# A minibinder for a Zostera marina lipid-transfer protein

The target, a non-specific lipid-transfer protein from Zostera marina: MASFTSNTKMHRLSLFVVLLLATTYTASSFSCLGSLMSLISCQSYVTSQNNFPPPRSCCNAVTRLNARLTTTLLRQEACVCFKDYTSRMTNINDEKISSLPQACGLVLGFQIGTDINCTAIP

The starting binder, 68 residues long: DNDANLQMIEILAEHLEDYSDEQLERSYQALAEKLRENGDDVDALSEAEQIYYIALSQVLVERAAEQQ

A model of the two together, with the target as the first chain:
């Protein structure tokens, strides 16, 4: 019994163009682990009770992460990630977290912290 | 997935409390060097290595604060 197959082939150039466009859709997905890794230099600051400012390495990391969070969805996902992580720790200084952008000279236009509504972040 | 990874960090950090400062610091520096050799690209570490690195940092920072 003969097989009934439709041999509709796309032009090689058109398929190549479609594949190239598909590769340009590799939008960076949010990674909670990667974001925690990028801010690891802030860990000693947010867990301390002293009055020292954040280390320069911490502020650089915050600046770089903020520059990567280019959409509302990415910022909200980062919020959920950090809120969940900090909720599991026992020695977090909530006030240092909420003031960290200002301490690094950053203006975000929205509040961060351990007890915020992540869906309200623009 | 996010919840599972964060839970694993918490569990691993608890188990790492059984190790000496020297053992933890040696393991931490090995991963830190791997990152540095790859231009500090966090994706150079596997997901398991990222969990390990975060847990190591957490315990070492906590121990340093206790020496104060």
């Amino acid at each position: 019994m003969a097989s009934f197959t439709s041999n509709t082939k796309m032009h090689r150039l058109s398929l190549f163009v479609v594949l190239l466009l598909a590769t340009t859709y590799t939008a960076s997905s949010f990674s909670c682990l990667g974001s925690l890794m990028s801010l690891i230099s802030c860990q000693s600051y947010v867990t301390s009770q002293n009055n020292f400012p954040p280390p320069r390495s911490c502020c650089n990391a915050v600046t770089r992460l903020n520059a990567r969070l280019t959409t509302t969805l990415l910022r909200q996902e980062a919020c959920v990630c950090f809120k969940d992580y900090t909720s599991r720790m026992t020695n977090i200084n909530d006030e240092k977290i909420s003031s960290l952008p200002q301490a690094c000279g950053l203006v975000l236009g929205f509040q961060i912290g351990t007890d915020i509504n992540c869906t309200a972040i623009p | 997935d996010n919840d599972a990874n964060l839970q694993m960090i918490e569990i691993l950090a608890e188990h790492l409390e059984d190790y000496s400062d020297e053992q933890l610091e040696r393991s931490y520096q090995a991963l830190a060097e791997k990152l540095r050799e790859n231009g500090d690209d966090v994706d150079a570490l596997s997901e398991a290595e990222q969990i390990y690195y975060i847990a190591l940092s957490q315990v070492l920072v906590e121990r340093a604060a206790e020496q104060q």

The site is largely helical. The binder's third helix lies against target Leu33, Leu36, Met37 and Ile40, while its first helix meets target Cys32, Asp84, Tyr85 and Arg88. All structures and binding changes here are computed, and none is confirmed by measurement.

Each step makes one substitution in the running best, initially the starting binder.

## The third helix at target Gln43

Q: After changing serine 57 to alanine, does predicted binding go down?

A: Yes, it goes down. Both side chains rest against target Ile40, but only serine hydrogen-bonds to target Gln43, which probably explains the loss.

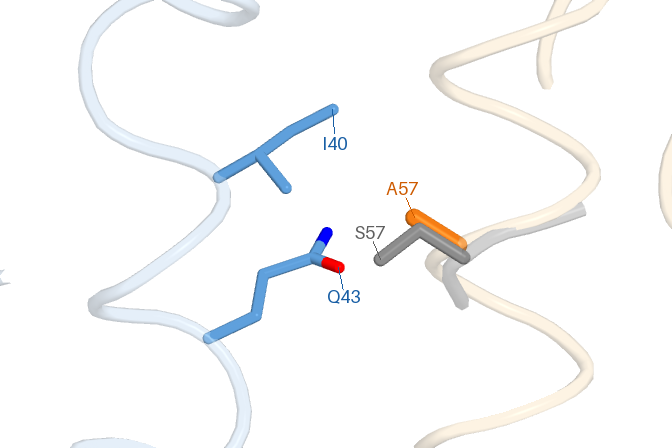
Serine 57 to alanine beside target Ile40 and Gln43, with the old side chain gray, the new one orange and target residues blue. Dashes in these pictures mark polar contacts in a single prediction; the text counts only contacts that most of the models share.

## The first and second helices

Q: How does the glutamine 7 to glutamate variant compare with the running best?

A: It is predicted to bind about as well, so Gln7 stays. Either residue only grazes target Arg88, perhaps too lightly for a negative charge to help.

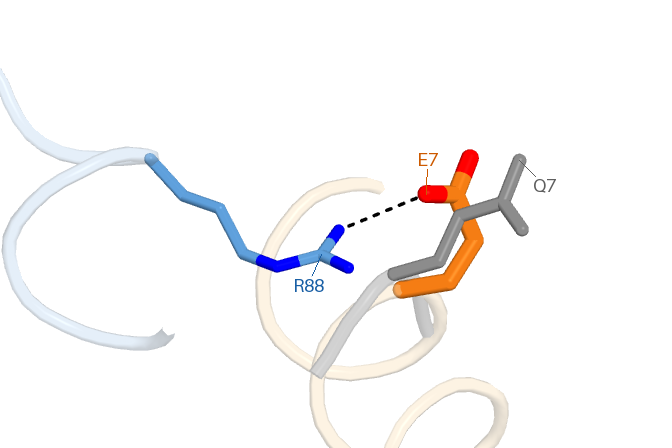
Glutamine 7 to glutamate, with target Arg88.

Q: Which way does binding move with leucine 6 to aspartate?

A: Downward, in the prediction. Leucine nestles against target Asp84, Tyr85 and Arg88. Aspartate holds no lasting contact, and the binder docks differently. A short, charged group seems a poor substitute for that nonpolar packing.

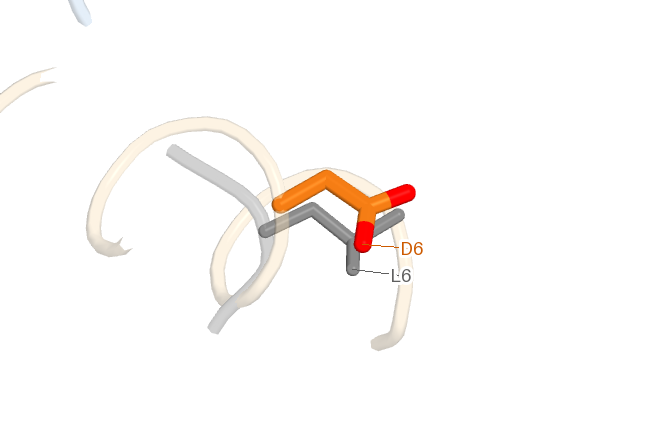
Leucine 6 to aspartate, with the old binder overlaid on the new pose and no target residue near enough to draw.

Q: Does the binder do better with glutamine 23 to glutamate?

A: No, computed binding is about the same, and Gln23 stays. Neither residue at this second-helix position makes sustained contact with the target.

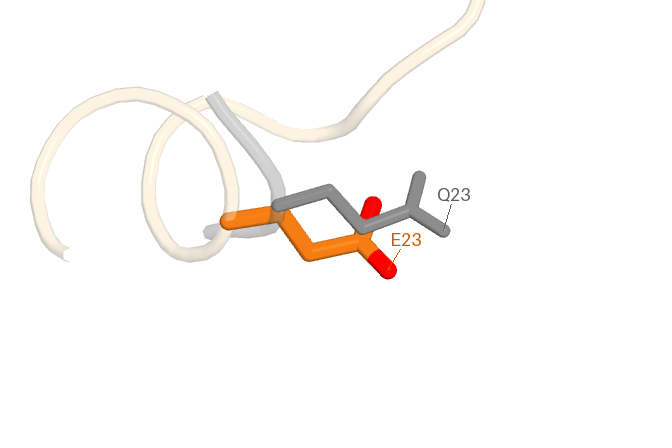
Glutamine 23 to glutamate, with no target residue near enough to draw.

Q: After changing aspartate 3 to arginine, does predicted binding fall?

A: No, it rises, and this becomes the running best. Aspartate forms a salt bridge with target Arg88 but sits near the like-charged target Asp84. Arginine only brushes both. Relief from repulsion may outweigh the lost bridge, though arginine shares Arg88's charge, so the explanation is uncertain.

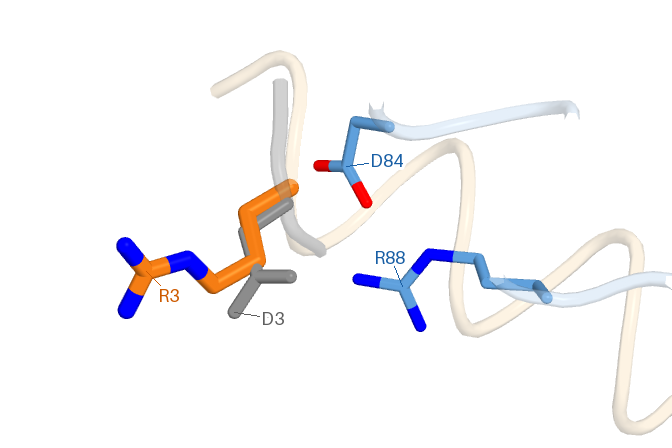
Aspartate 3 to arginine, with target Asp84 and Arg88.

## The third helix and the loop before it

Q: How does the valine 61 to threonine variant compare with the running best?

A: Its modelled binding is much the same, so Val61 stays. The two side chains are similar in shape and both lean on target Ser44.

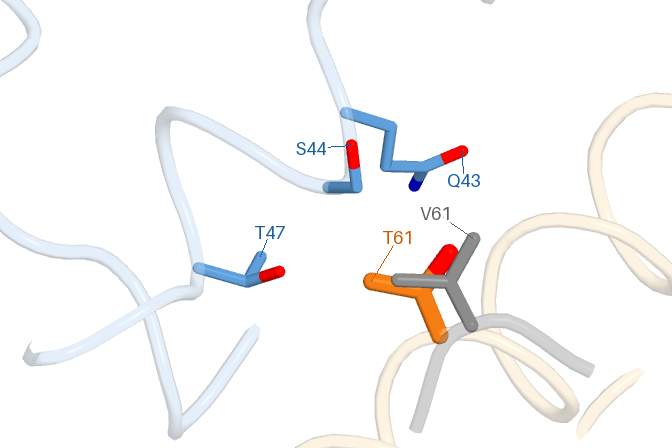
Valine 61 to threonine, with target Gln43, Ser44 and Thr47.

Q: Which way does binding move with valine 42 to proline?

A: It is predicted to stay flat, and Val42 stays. In this loop, proline preserves valine's contact with target Met37 and also meets target Gly34, to no evident benefit.

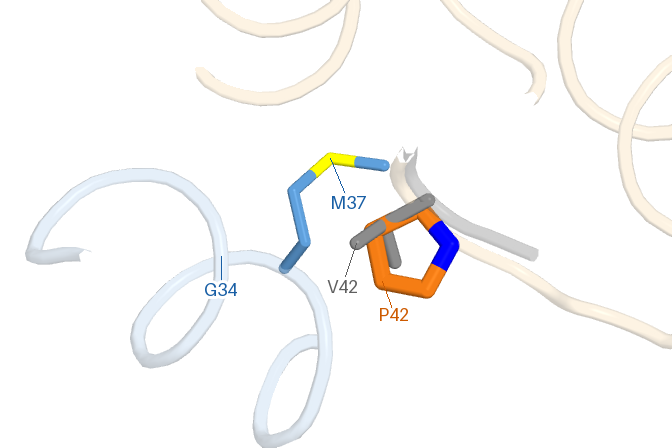
Valine 42 to proline, with target Gly34 and Met37.

Q: Does the binder do better with glutamate 47 to isoleucine?

A: No, predicted binding is worse. Both residues lie against target Leu33, a seemingly good partner for isoleucine, so the contacts do not explain the decline.

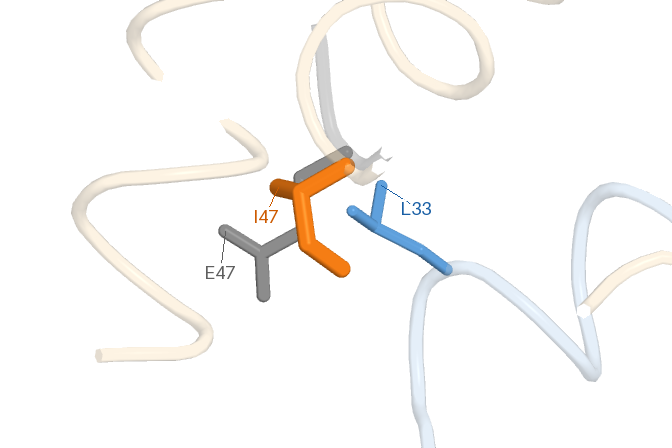
Glutamate 47 to isoleucine, with target Leu33.

## The patch around target Tyr85

Q: After changing leucine 6 to serine, does predicted binding go down?

A: Yes, sharply. In the running best, leucine touches target Cys32, Asp84, Tyr85 and Arg88. With serine, no reliable bound arrangement emerges. Like aspartate, it is probably too small and polar to fill this space.

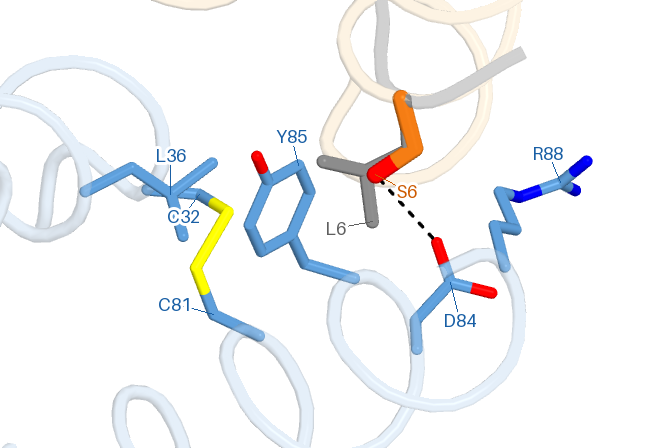
Leucine 6 to serine, with target Cys32, Leu36, Cys81, Asp84, Tyr85 and Arg88.

## Along the third helix

Q: How does the tyrosine 53 to phenylalanine variant compare with the running best?

A: It is expected to bind about equally, so Tyr53 stays. Either ring covers target Met37 and Ile40, suggesting that the hydroxyl matters little.

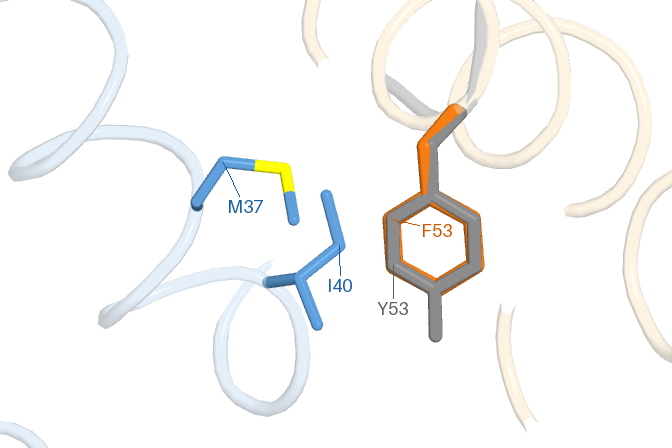
Tyrosine 53 to phenylalanine, with target Met37 and Ile40.

Q: Which way does binding move with alanine 65 to asparagine?

A: Upward, in the prediction, and Asn65 joins Arg3 in the running best. Alanine has no stable contact. Asparagine hydrogen-bonds to both the backbone and side chain of target Thr47 and rests against target Ser48. Its amide appears to suit this polar edge, extending the interface.

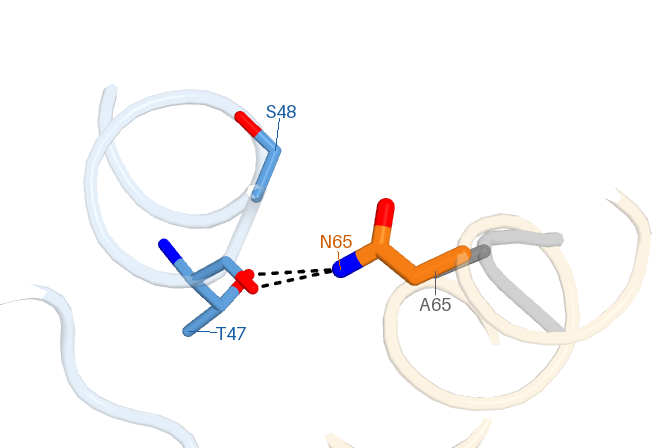
Alanine 65 to asparagine, with target Thr47 and Ser48.

Q: Does the binder do better with isoleucine 54 to leucine?

A: No, computed binding is about level, and Ile54 stays. Leucine retains the contacts with target Leu36, Met37 and Ile40 but loses target Tyr85. Binder Gln58 also loses its hydrogen bond to that tyrosine, and binder Leu35 leaves target Met37. The remaining nonpolar packing apparently suffices.

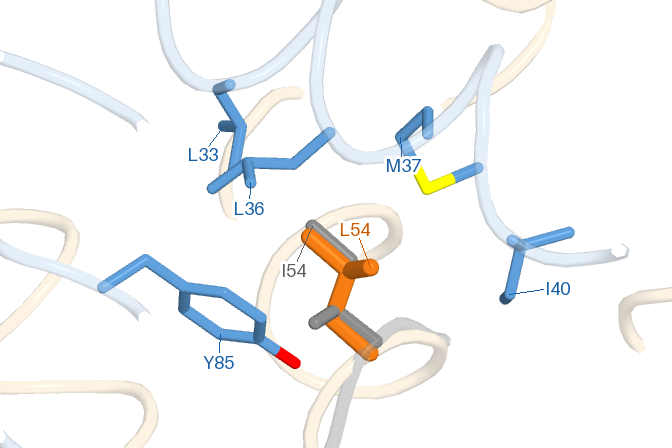
Isoleucine 54 to leucine, with target Leu33, Leu36, Met37, Ile40 and Tyr85.

## The first helix near target Arg88

Q: After changing leucine 6 to phenylalanine, does predicted binding drop?

A: Yes, steeply. The ring keeps leucine's partners and adds target Leu36, while binder Gln58 loses touch with target Met89. Its bulk may disturb the fit nearby. Together with aspartate and serine, this suggests that position 6 needs leucine's size and shape as well as its nonpolar character.

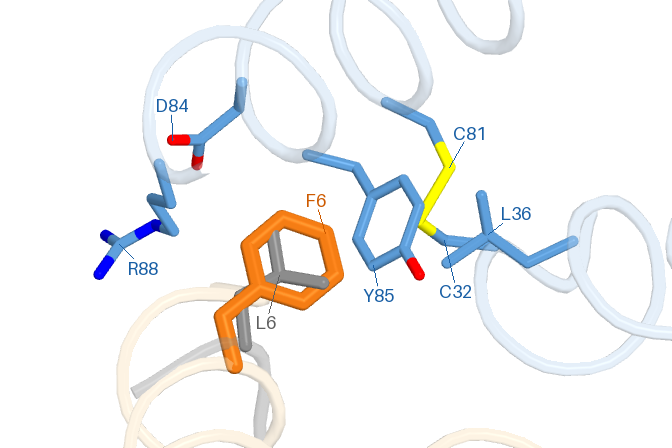
Leucine 6 to phenylalanine, with target Cys32, Leu36, Cys81, Asp84, Tyr85 and Arg88.

Q: With Arg3 and Asn65 now present, how does glutamine 7 to glutamate compare with the running best?

A: Predicted binding is again about equal, and Gln7 stays. Both residues still only skim target Arg88.

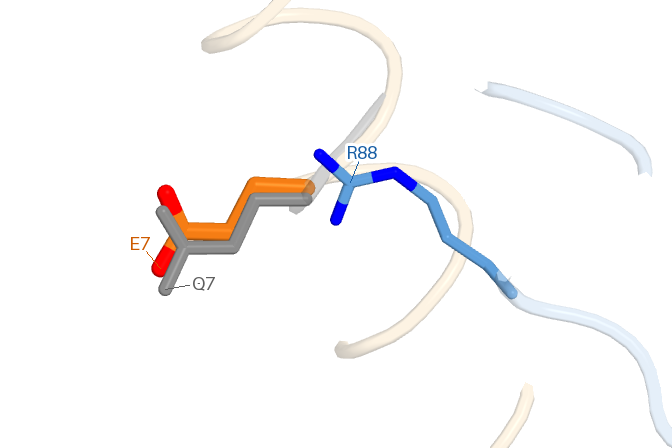
Glutamine 7 to glutamate, with target Arg88.

## The nonpolar stretch from target Leu33 to Ile40

Q: Which way does binding move with tyrosine 53 to glutamine?

A: Far downward, in the prediction. Tyrosine's packing against target Met37 and Ile40 disappears, glutamine finds no lasting partner, and the binder shifts position. Since phenylalanine is tolerated, the broad nonpolar ring is probably what counts.

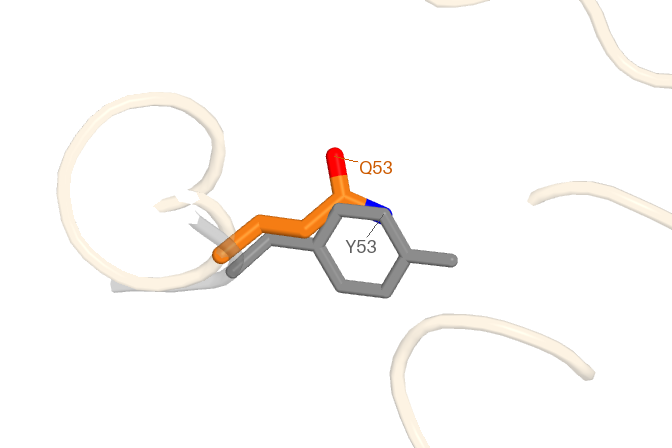
Tyrosine 53 to glutamine, with the old binder overlaid on the new pose and no target residue near enough to draw.

Q: Does the binder do better with asparagine 5 to tyrosine?

A: No, modelled binding is worse. Tyrosine keeps asparagine's contact with target Leu33 and reaches target Tyr25, but binder Leu35 parts from target Met37. The larger side chain may gain at the rim while unsettling packing elsewhere.

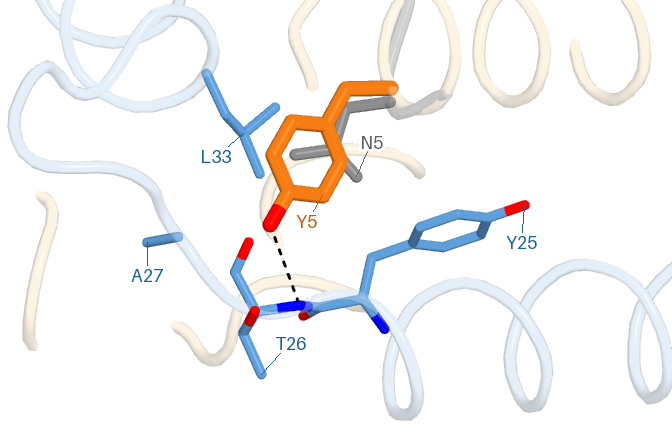
Asparagine 5 to tyrosine, with the old binder overlaid on the new pose and target Tyr25, Thr26, Ala27 and Leu33 drawn.

Q: After changing isoleucine 54 to tyrosine, does predicted binding go down?

A: Yes, by a wide margin. Isoleucine sits among target Leu36, Met37, Ile40 and Tyr85, whereas tyrosine makes no consistent contact and the binder settles differently. A space that accepts leucine is probably too tight for this ring.

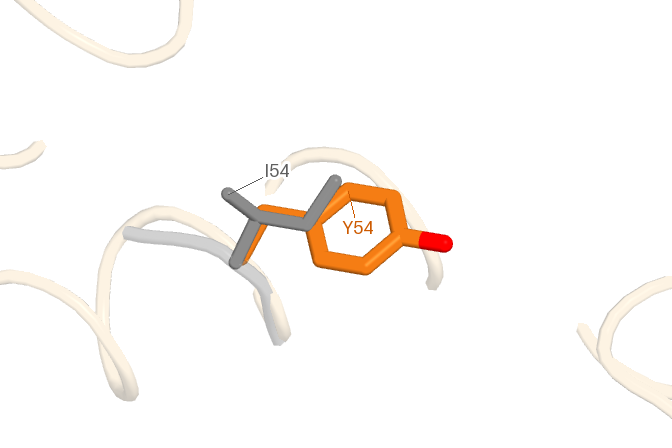
Isoleucine 54 to tyrosine, with the old binder overlaid on the new pose and no target residue near enough to draw.

## The whole interface

The best design overall carries aspartate 3 to arginine and alanine 65 to asparagine. It is predicted to bind far better than the starting binder, with a confidently modelled interface.

Its sequence: DNRANLQMIEILAEHLEDYSDEQLERSYQALAEKLRENGDDVDALSEAEQIYYIALSQVLVERANEQQ

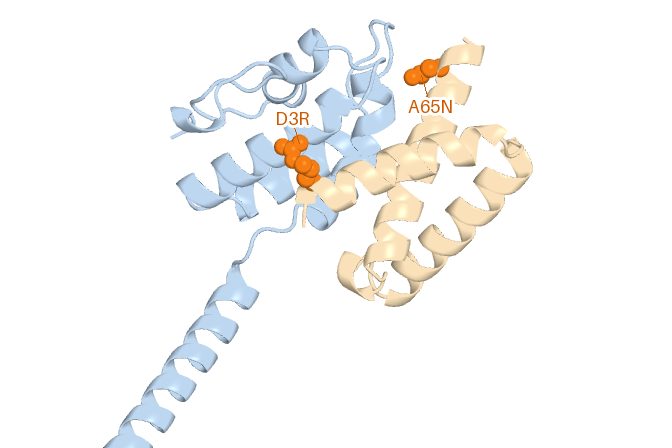
The final complex, with the target pale blue, the binder pale orange and side chains that differ from the start as orange spheres.

The predictions favor a closely fitted nonpolar core at binder positions 6, 53 and 54. That means leucine at 6 against target Tyr85 and its neighbors, an aromatic ring at 53 over target Met37 and Ile40, and isoleucine or leucine at 54.

Around this core, they favor hydrogen bonds from binder Ser57 to target Gln43 and from binder Asn65 to target Thr47. Arginine is preferred over aspartate at binder position 3, although it lies near the like-charged target Arg88 in the final model. Binder Glu10 forms a salt bridge with that arginine, but its contribution is untested. Binder positions 7, 23, 42 and 61 tolerate the substitutions tried.

The predictions argue against small polar residues at binder position 6, glutamine at 53, and large rings at 5, 6 or 54. Isoleucine at 47 and alanine at 57 are also disfavored. On this target, fit appears to matter more than simply adding nonpolar surface.